Stepwise mutation of a 72-residue minibinder against a DUF4469 domain-containing protein from Bacteroides

The surface covered by the binder is a mostly greasy patch on the target, where the edge of a strand meets neighboring loops. Aromatic and aliphatic side chains fill its middle, an acidic residue marks one side, and exposed backbone offers hydrogen-bonding groups. The target is a DUF4469 domain-containing protein from Bacteroides, and the sequence used may be one domain of it.

Target sequence: MKWIKTESLLMEGLIVPSITGVCDLQSGLTDGTITPCAQLLVSGKHLDMVGLGSIRLCLVSATECQHVIEIAEVYRHTVTQVIVSIPVLEAGEYFPAVEVLREGKESAVYMLPVSWVVKT

Starting binder sequence: SRLRRYLRALRQNIELVARLARTEREASRAIGSIARLFTLALGSPEFVREAEREMERGRRLHRRFKALEAAQ

Folding the sequences together gives this model.
Amino acid sequence: MKWIKTESLLMEGLIVPSITGVCDLQSGLTDGTITPCAQLLVSGKHLDMVGLGSIRLCLVSATECQHVIEIAEVYRHTVTQVIVSIPVLEAGEYFPAVEVLREGKESAVYMLPVSWVVKT
Amino acid sequence: SRLRRYLRALRQNIELVARLARTEREASRAIGSIARLFTLALGSPEFVREAEREMERGRRLHRRFKALEAAQ
Repeated sequence: MKWIKTESLLMEGLIVPSITGVCDLQSGLTDGTITPCAQLLVSGKHLDMVGLGSIRLCLVSATECQHVIEIAEVYRHTVTQVIVSIPVLEAGEYFPAVEVLREGKESAVYMLPVSWVVKT
Repeated sequence: SRLRRYLRALRQNIELVARLARTEREASRAIGSIARLFTLALGSPEFVREAEREMERGRRLHRRFKALEAAQ
């Protein structure tokens, strides 16, 4: 059933992922303030877009949008939850994002429509 | 400004889905979903008008990508 559903989404339409919540597991904050090197519990919808090919979780600087930062440590990745460690980050605003890696084509970045803040 | 940053992100996402979508229906659905999500996230009336403009631009981009694809 799960396999058929994923294959159907690829054939019938483009489904966009979204984030509904984040919790910084180090600080306990849920307002989008994140701590460098902390673990985050991220809740959302359609977060397992594996069927579109290879994806990579990342952060994009809101002020330097060409600056894509890989999230290398992923501990959980389901349709509704992601648990990650975020890297060392400078203070600023970031969009959580998904890099879509397509064979034979230039990769592209989809920014999830929330922003997270690293404070000074 | 936060409005400007969100509009930039919206435009980028729309361009991505306009390129990925296989049909006009698929493009319009994905573009609409993205715009609704950003509108909810920002919560600004000014954003809605700009988002509608970006959606129309995205639909035009999709048609352009399909035309280029057909030309080989």

All structures and binding effects described here are computed estimates, and only experiments could confirm them.

In the starting model, helix 1 of the binder did most of the work. Its Arg5 formed a salt bridge with target Glu93, Tyr6 lay against Phe95 and Ser115, and Ala9, Gln12, Asn13 and Leu16 ran along the strand from Ala108 to Met111. Helix 2 added Glu26, Ile34, Leu37 and Phe38, which reached target residues including Gly13, Val16, Ser18 and Pro113. Each step below was compared with the working design, meaning the best sequence up to that point.

The first step combined Arg2Tyr, near the start of helix 1, with Leu37Ile on helix 2. Arg2 had only brushed target Glu93 and Ser115, while Leu37 sat against Ser18 and Pro113. The double mutant was far less likely to bind, by the model. It was not placed reliably on the target, so no new contacts could be read, and the old ones do not explain so large a loss. The starting sequence remained the working design.

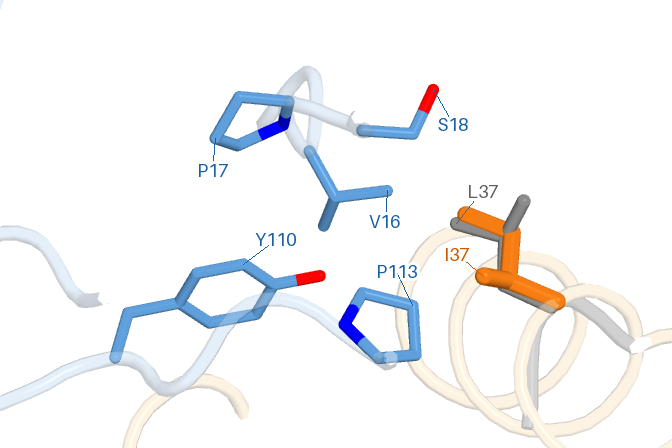
Close-up of Leu37Ile laid onto the earlier pose, with the old side chain gray, the new one orange, and target residues including Ser18 and Pro113 blue. The close-ups each come from a single predicted structure, whose polar contacts are dashed; the text goes by what most predictions agree on, which may be fewer bonds.

The next step paired Tyr6His on helix 1 with Arg29Lys on helix 2. Tyr6 packed against target Phe95 and Ser115 and hydrogen-bonded to Ser115; Arg29 made only marginal contact with Glu12. Predicted affinity was much lower, and the model gave no dependable placement. Histidine is smaller and more polar than tyrosine, which may have cost contact with Phe95. The pair was dropped.

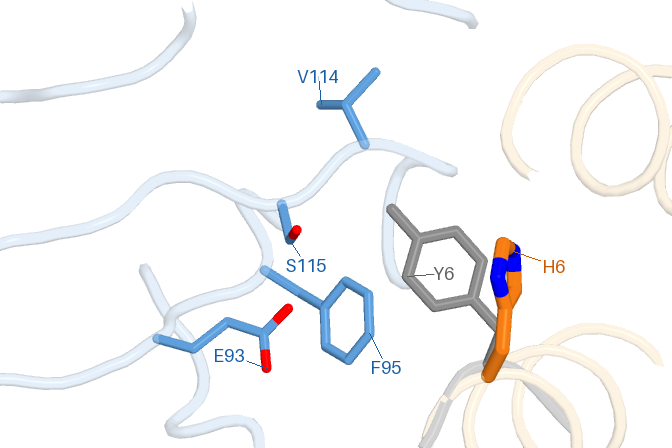
Close-up of Tyr6His laid onto the earlier pose, with target residues Glu93, Phe95, Val114 and Ser115.

Arg2Glu and Arg22Ala were then tried together. Arg2 lay at the fringe near target Glu93 and Ser115, and Arg22, in the loop after helix 1, grazed Met11. The calculation strongly disfavored the pair, again without a trustworthy pose. A glutamate at position 2 would bring negative charge toward Glu93, a likely source of repulsion, though Arg22Ala may have contributed. Neither mutation was kept.

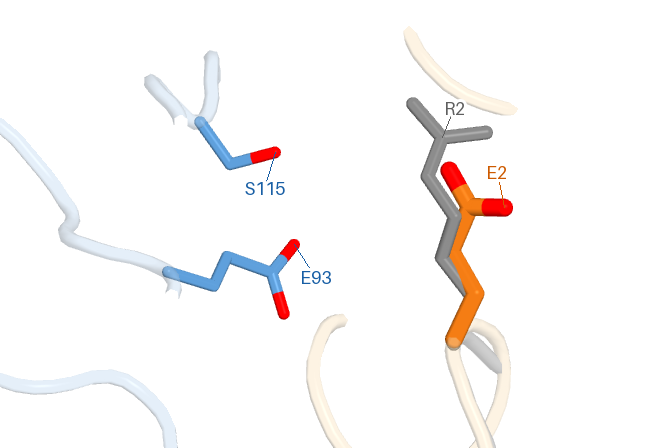
Close-up of Arg2Glu laid onto the earlier pose, with target residues Glu93 and Ser115.

A triple mutant followed: Gln12His on helix 1, Leu37Asp on helix 2 and Val48Arg on helix 3. Gln12 had packed on target Met111, Leu37 on Ser18 and Pro113, and Val48 had no steady contact. Computed binding went up, and all three mutations were carried forward. His12 kept Met111 and added a side-chain hydrogen bond to the backbone of Val109, Asp37 kept only Pro113, and Arg48 still touched nothing steadily. Tyr6 also gained a hydrogen bond to the backbone of Ser115. The new polar contacts with the strand and loop may account for the gain, but the three mutations were not separated.

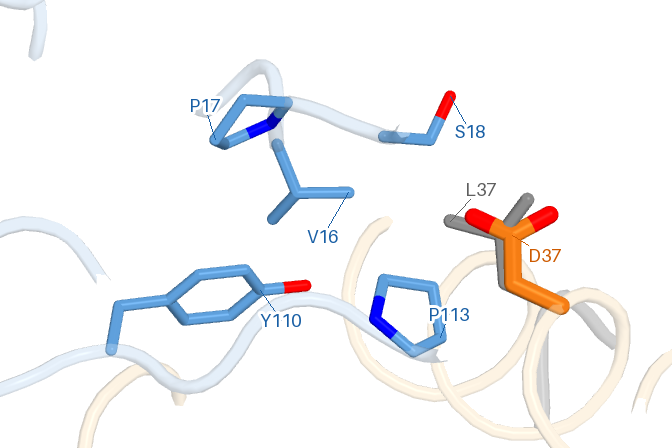
Close-up of Leu37Asp, with target residues Val16, Pro17, Ser18, Tyr110 and Pro113.

On this new working design, Arg8Leu and Leu16Phe were introduced in helix 1. Arg8 lay loosely near target Ala62 and Cys65; Leu16 packed on Ala108 and Tyr110. Together they were expected to hurt binding badly. Phe16 held both of its partners and reached Val100 as well, and Arg2 gained a salt bridge with Glu93, whereas Leu8 had no steady contact. The contacts do not settle the cause, and the working design stood.

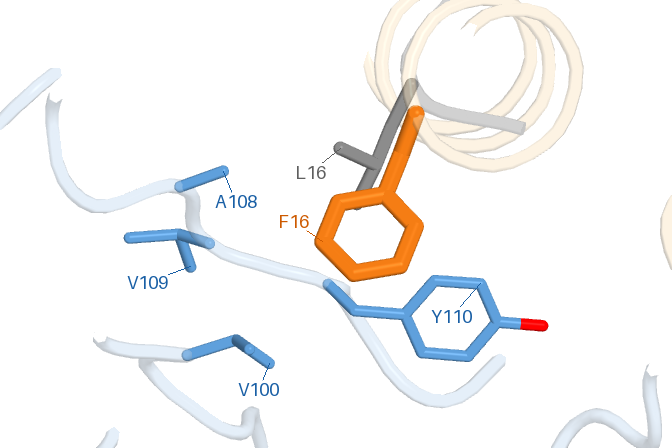
Close-up of Leu16Phe, with target residues Val100, Ala108, Val109 and Tyr110.

Ala9Val and Leu16Pro came next, also in helix 1. Ala9 fitted against target Phe95 and Met111, and Leu16 against Ala108 and Tyr110. By the model, this variant was much less likely to bind, and it had no reliable pose. Proline fits poorly within a helix, so Leu16Pro probably disturbed the segment carrying most of the contacts; the bulkier valine could also have mattered. Both were discarded.

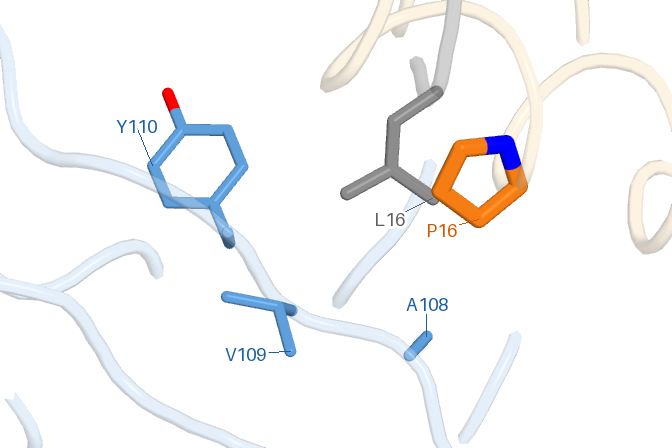
Close-up of Leu16Pro laid onto the earlier pose, with target residues Ala108, Val109 and Tyr110.

Leu20Ser, near the end of helix 1, was combined with Arg22Tyr in the loop. Leu20 packed on target Leu14 and Arg102, while Arg22 skimmed Leu10 and Met11. Predicted affinity fell steeply, with no pose firm enough to interpret. Serine is small and polar, so it would give up much of leucine's greasy contact, which is one plausible reason. The working design was unchanged.

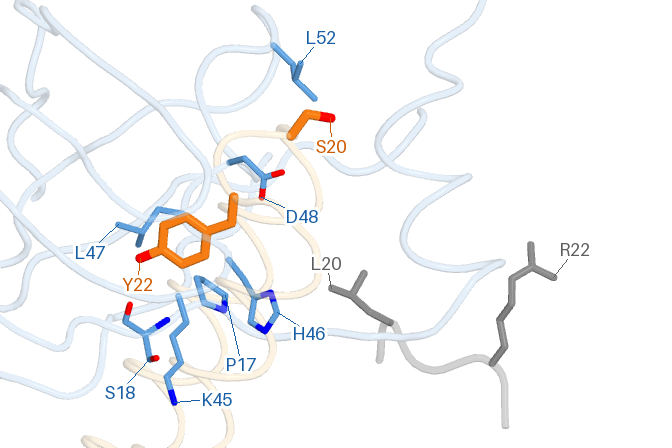
Close-up of Leu20Ser/Arg22Tyr laid onto the earlier pose, with target residues including Pro17, Ser18 and Leu47.

The following step reversed a charge with Arg5Glu and added a hydroxyl with Phe38Tyr on helix 2. Arg5 packed on target Ala62 and bridged to Glu93; Phe38 packed on Pro113. The calculation disfavored the pair by a wide margin. Tyr38 kept Pro113 and hydrogen-bonded to the backbone of Met111, and Ala41 now met Pro113 too, but Glu5 sat close to Glu93 with the same charge. That repulsion is the likeliest problem, and neither mutation was retained.

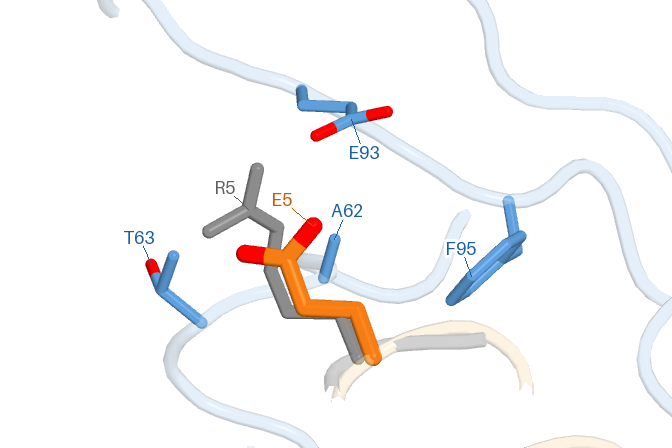
Close-up of Arg5Glu, with target residues Ala62, Thr63, Glu93 and Phe95.

Arg2Lys, Arg19Met and Ala21Pro were tested as a set. Arg2 lightly touched target Glu93 and Ser115, Arg19 had no steady contact, and Ala21, in the loop, brushed Leu14. Computed binding went down sharply. None of the three new residues held a steady contact, and the binder shifted, losing the contacts of Val17 and Ala30 with Leu14 and of Asp37 with Pro113. Rigid proline in the loop may have altered how the helices sat, but this was not isolated. The set was rejected.

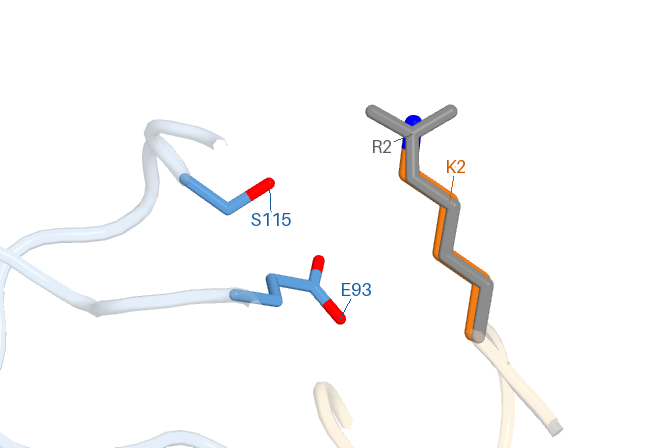
Close-up of Arg2Lys, with target residues Glu93 and Ser115.

Another triple mutant joined Tyr6Arg, His12Ser and Asp37Met. Tyr6 packed on target Phe95 and Ser115, with hydrogen bonds to Ser115 and its backbone; His12 packed on Met111 and hydrogen-bonded to the backbone of Val109; Asp37 packed on Pro113. The variant was far less likely to bind, by the model. Arg6 formed a salt bridge with Glu93, yet Ser12 and Met37 kept only faint contacts and the pose moved. One new charge pair apparently did not repay the lost aromatic and polar contacts. The working design was kept.

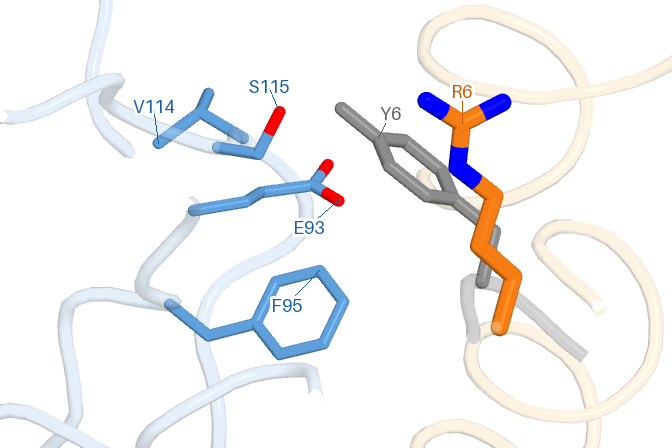
Close-up of Tyr6Arg, with target residues Glu93, Phe95, Val114 and Ser115.

Three lysines were then introduced, as Arg5Lys, Tyr6Lys and Arg22Lys. Arg5 paired with target Glu93 and packed on Ala62, Tyr6 covered Phe95 and Ser115, and Arg22 only skimmed Leu10 and Met11. The set was expected to hurt binding severely. Lys5 preserved both the packing and the salt bridge, but Lys6 and Lys22 had no steady contact. The loss of the aromatic ring at position 6 is the most visible deficit. None of the lysines was adopted.

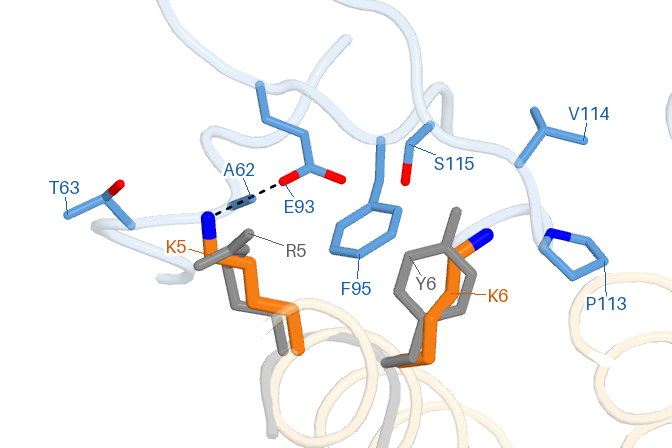
Close-up of Arg5Lys/Tyr6Lys, with target residues including Ala62, Glu93, Phe95 and Ser115.

Ala9Pro, Leu16Gln and Ala21Met formed the next set. Ala9 packed on target Phe95 and Met111, Leu16 on Ala108 and Tyr110, and Ala21 barely met Leu14. Predicted affinity was much lower, and no convincing pose emerged. A proline in helix 1 and a polar glutamine in a greasy contact are both plausible faults, and the data do not divide the blame. The sequence carried forward did not change.

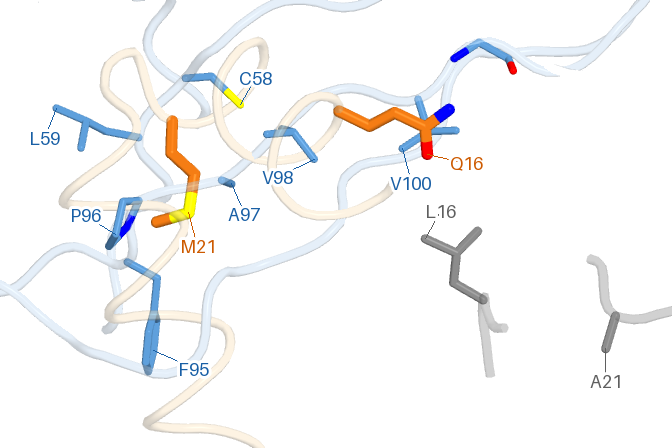
Close-up of Leu16Gln/Ala21Met laid onto the earlier pose, with target residues including Phe95, Val98 and Val100.

Asn13Glu on helix 1 was paired with Ala41Asn on helix 2. Asn13 packed on target Tyr110 and Met111, and its side chain hydrogen-bonded to the backbone of Met111; Ala41 lay at the margin of Pro113. The model strongly disfavored the change and could not place the variant with confidence. Glutamate is longer than asparagine and charged, so it may not have fitted the same polar contact. Both mutations were abandoned.

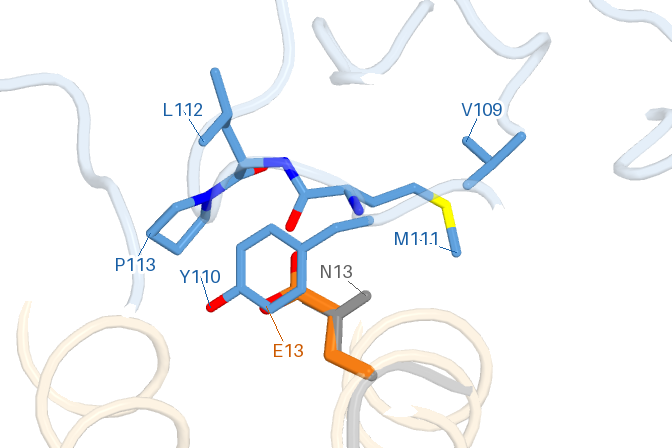
Close-up of Asn13Glu laid onto the earlier pose, with target residues including Val109, Tyr110 and Met111.

Position 13 was revisited with Asn13Gln, alongside Asp37Glu. Asn13 had the same contacts with Tyr110 and Met111, and Asp37 packed on Pro113. Computed binding again dropped by a large amount, without a readable pose. Each mutation kept the chemical group and lengthened the side chain, so size may matter here, although the two effects cannot be told apart. The working design stayed in place.

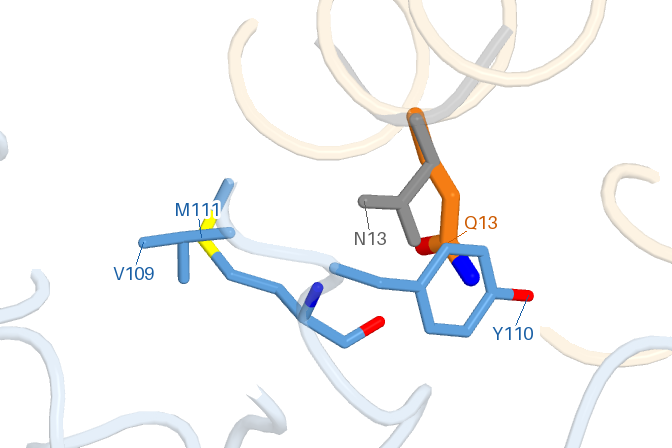
Close-up of Asn13Gln laid onto the earlier pose, with target residues Val109, Tyr110 and Met111.

Tyr6Ile, Arg19Phe and Phe38Tyr were examined together. Tyr6 contacted target Phe95 and Ser115, Arg19 nothing steadily, and Phe38 Pro113. The calculation put this variant far behind. Tyr38 again hydrogen-bonded to the backbone of Met111, Arg2 bridged to Glu93, and Arg22 packed on Leu10, but Ile6 held no steady contact and Phe19 merely grazed Arg102 and Lys105. Isoleucine has neither an aromatic ring nor a hydroxyl, a likely part of the loss. The set was not kept.

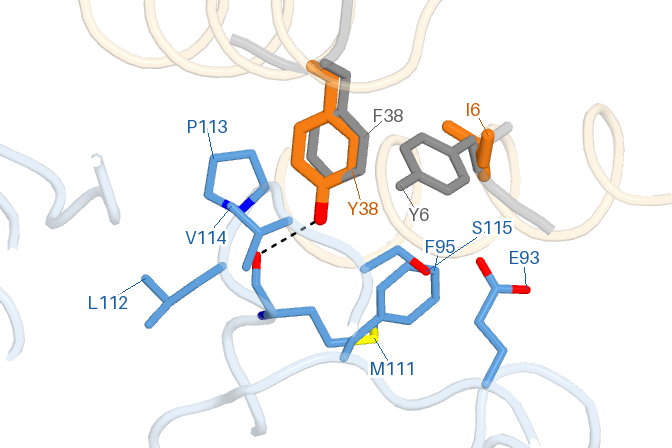
Close-up of Tyr6Ile/Phe38Tyr, with target residues including Phe95, Met111, Pro113 and Ser115.

Tyr6Trp was next combined with Leu10Met and Arg22Lys. Tyr6 had its usual contacts with target Phe95 and Ser115, binder Leu10 had no steady contact, and Arg22 brushed Leu10 and Met11 of the target. Predicted affinity was essentially unchanged, so the working design was retained. Trp6 packed on Phe95, Pro113, Val114 and Ser115 without the tyrosine's hydrogen bonds, and Arg2 bridged to Glu93, while Asp37 lost Pro113. Wider aromatic contact may have offset the missing polar ones.

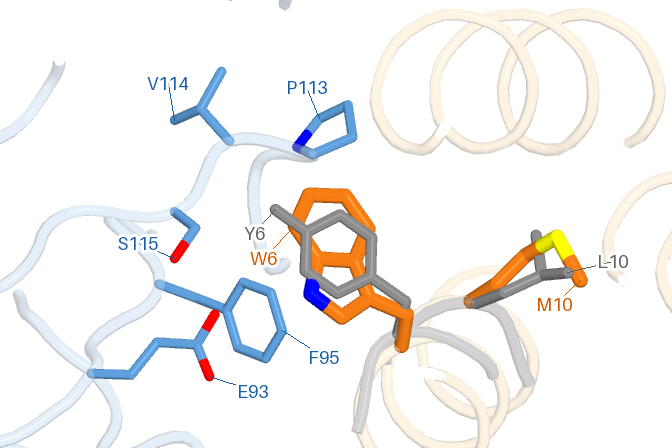
Close-up of Tyr6Trp/Leu10Met, with target residues Glu93, Phe95, Pro113, Val114 and Ser115.

Arg22Gly in the loop and Ser33Arg on helix 2 were then paired. Arg22 made slight contact with target Leu10 and Met11, and Ser33 with Val16. The double mutant was more likely to bind, by the model, and both mutations joined the working design. Arg33 packed on Gly13 and hydrogen-bonded to Tyr110 and to the backbone of Leu10, whereas Gly22 touched nothing steadily. The pose shifted, bringing Val17 and Leu20 onto Met11 and Arg5 onto Phe95, while contacts with Leu14 were lost. Arginine's longer, polar side chain plausibly helped, though a contribution from Arg22Gly cannot be excluded.

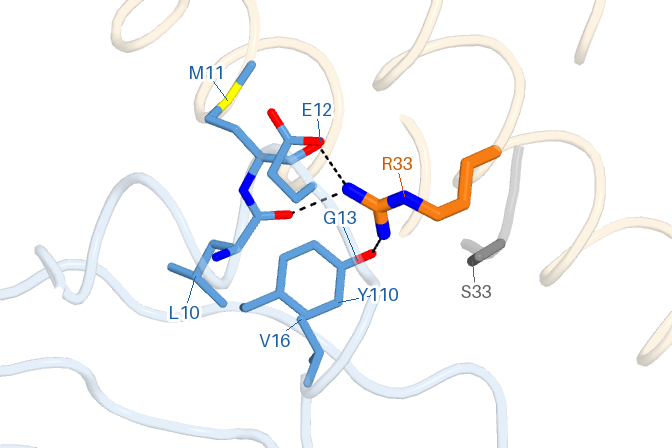
Close-up of Ser33Arg, with target residues including Leu10, Gly13 and Tyr110.

Ala21Glu in the loop was tried with Glu26Asp on helix 2. Ala21 barely reached target Met11; Glu26 packed on Met11 but lay near the like-charged Glu12. The model saw no meaningful difference in binding, and neither mutation was carried forward. Glu21 hydrogen-bonded to the backbone of Glu12, but the shorter Asp26 had no steady contact and Phe38 lost Met111. These gains and losses may have roughly cancelled.

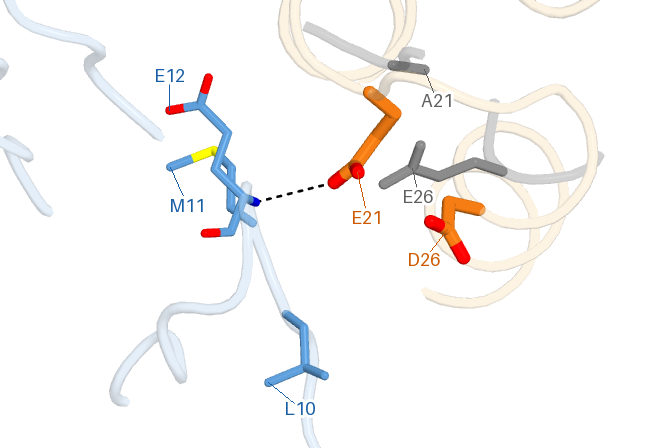
Close-up of Ala21Glu/Glu26Asp, with target residues Leu10, Met11 and Glu12.

The best design overall was therefore the one carrying Gln12His, Leu37Asp, Val48Arg, Arg22Gly and Ser33Arg. Its predicted affinity was far higher than that of the starting sequence, and its modelled interface was confident.

Final binder sequence: SRLRRYLRALRHNIELVARLAGTEREASRAIGRIARDFTLALGSPEFRREAEREMERGRRLHRRFKALEAAQ

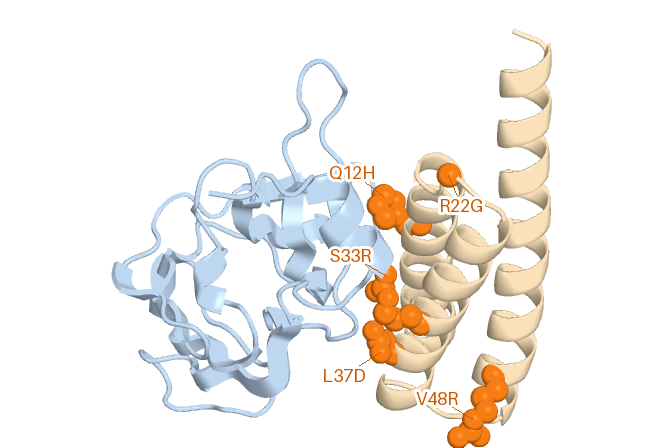
The whole final complex, with the target pale blue, the binder pale orange, and side chains that differ from the start shown as orange spheres.

Taken together, the predictions favor a binder whose helix 1 lies along the target strand with a mixture of greasy and polar side chains. Position 6 appears to need a large aromatic residue against Phe95 and Ser115: tyrosine served throughout, tryptophan was tolerated in one combination, and every set with histidine, arginine, lysine or isoleucine lost heavily. Position 5 should be positive opposite Glu93. Arginine is the safe choice there, since lysine kept the salt bridge but was tested only alongside the loss of Tyr6.

Asparagine at position 13 suits the backbone of Met111, and both longer replacements fared badly in their pairs. Leucine at 16 suits Ala108 and Tyr110, and small alanine at 9 suits Phe95 and Met111; the alternatives tried at both positions came only in losing sets. Histidine at 12 and arginine at 33 offer polar side chains to the target's backbone, and each arrived in a set that improved the prediction. Greasy residues at 17, 20, 34 and 38 complete the contact with Met11, Tyr110, Met111 and Pro113.

The predictions advise against negative charge near Glu93 and against proline in helix 1 or the loop after it. They also caution that an added hydrogen bond or salt bridge does not guarantee a gain, as Phe38Tyr and Tyr6Arg showed within their sets. Because every step changed at least two residues, these preferences are best read as leads for single-mutation tests.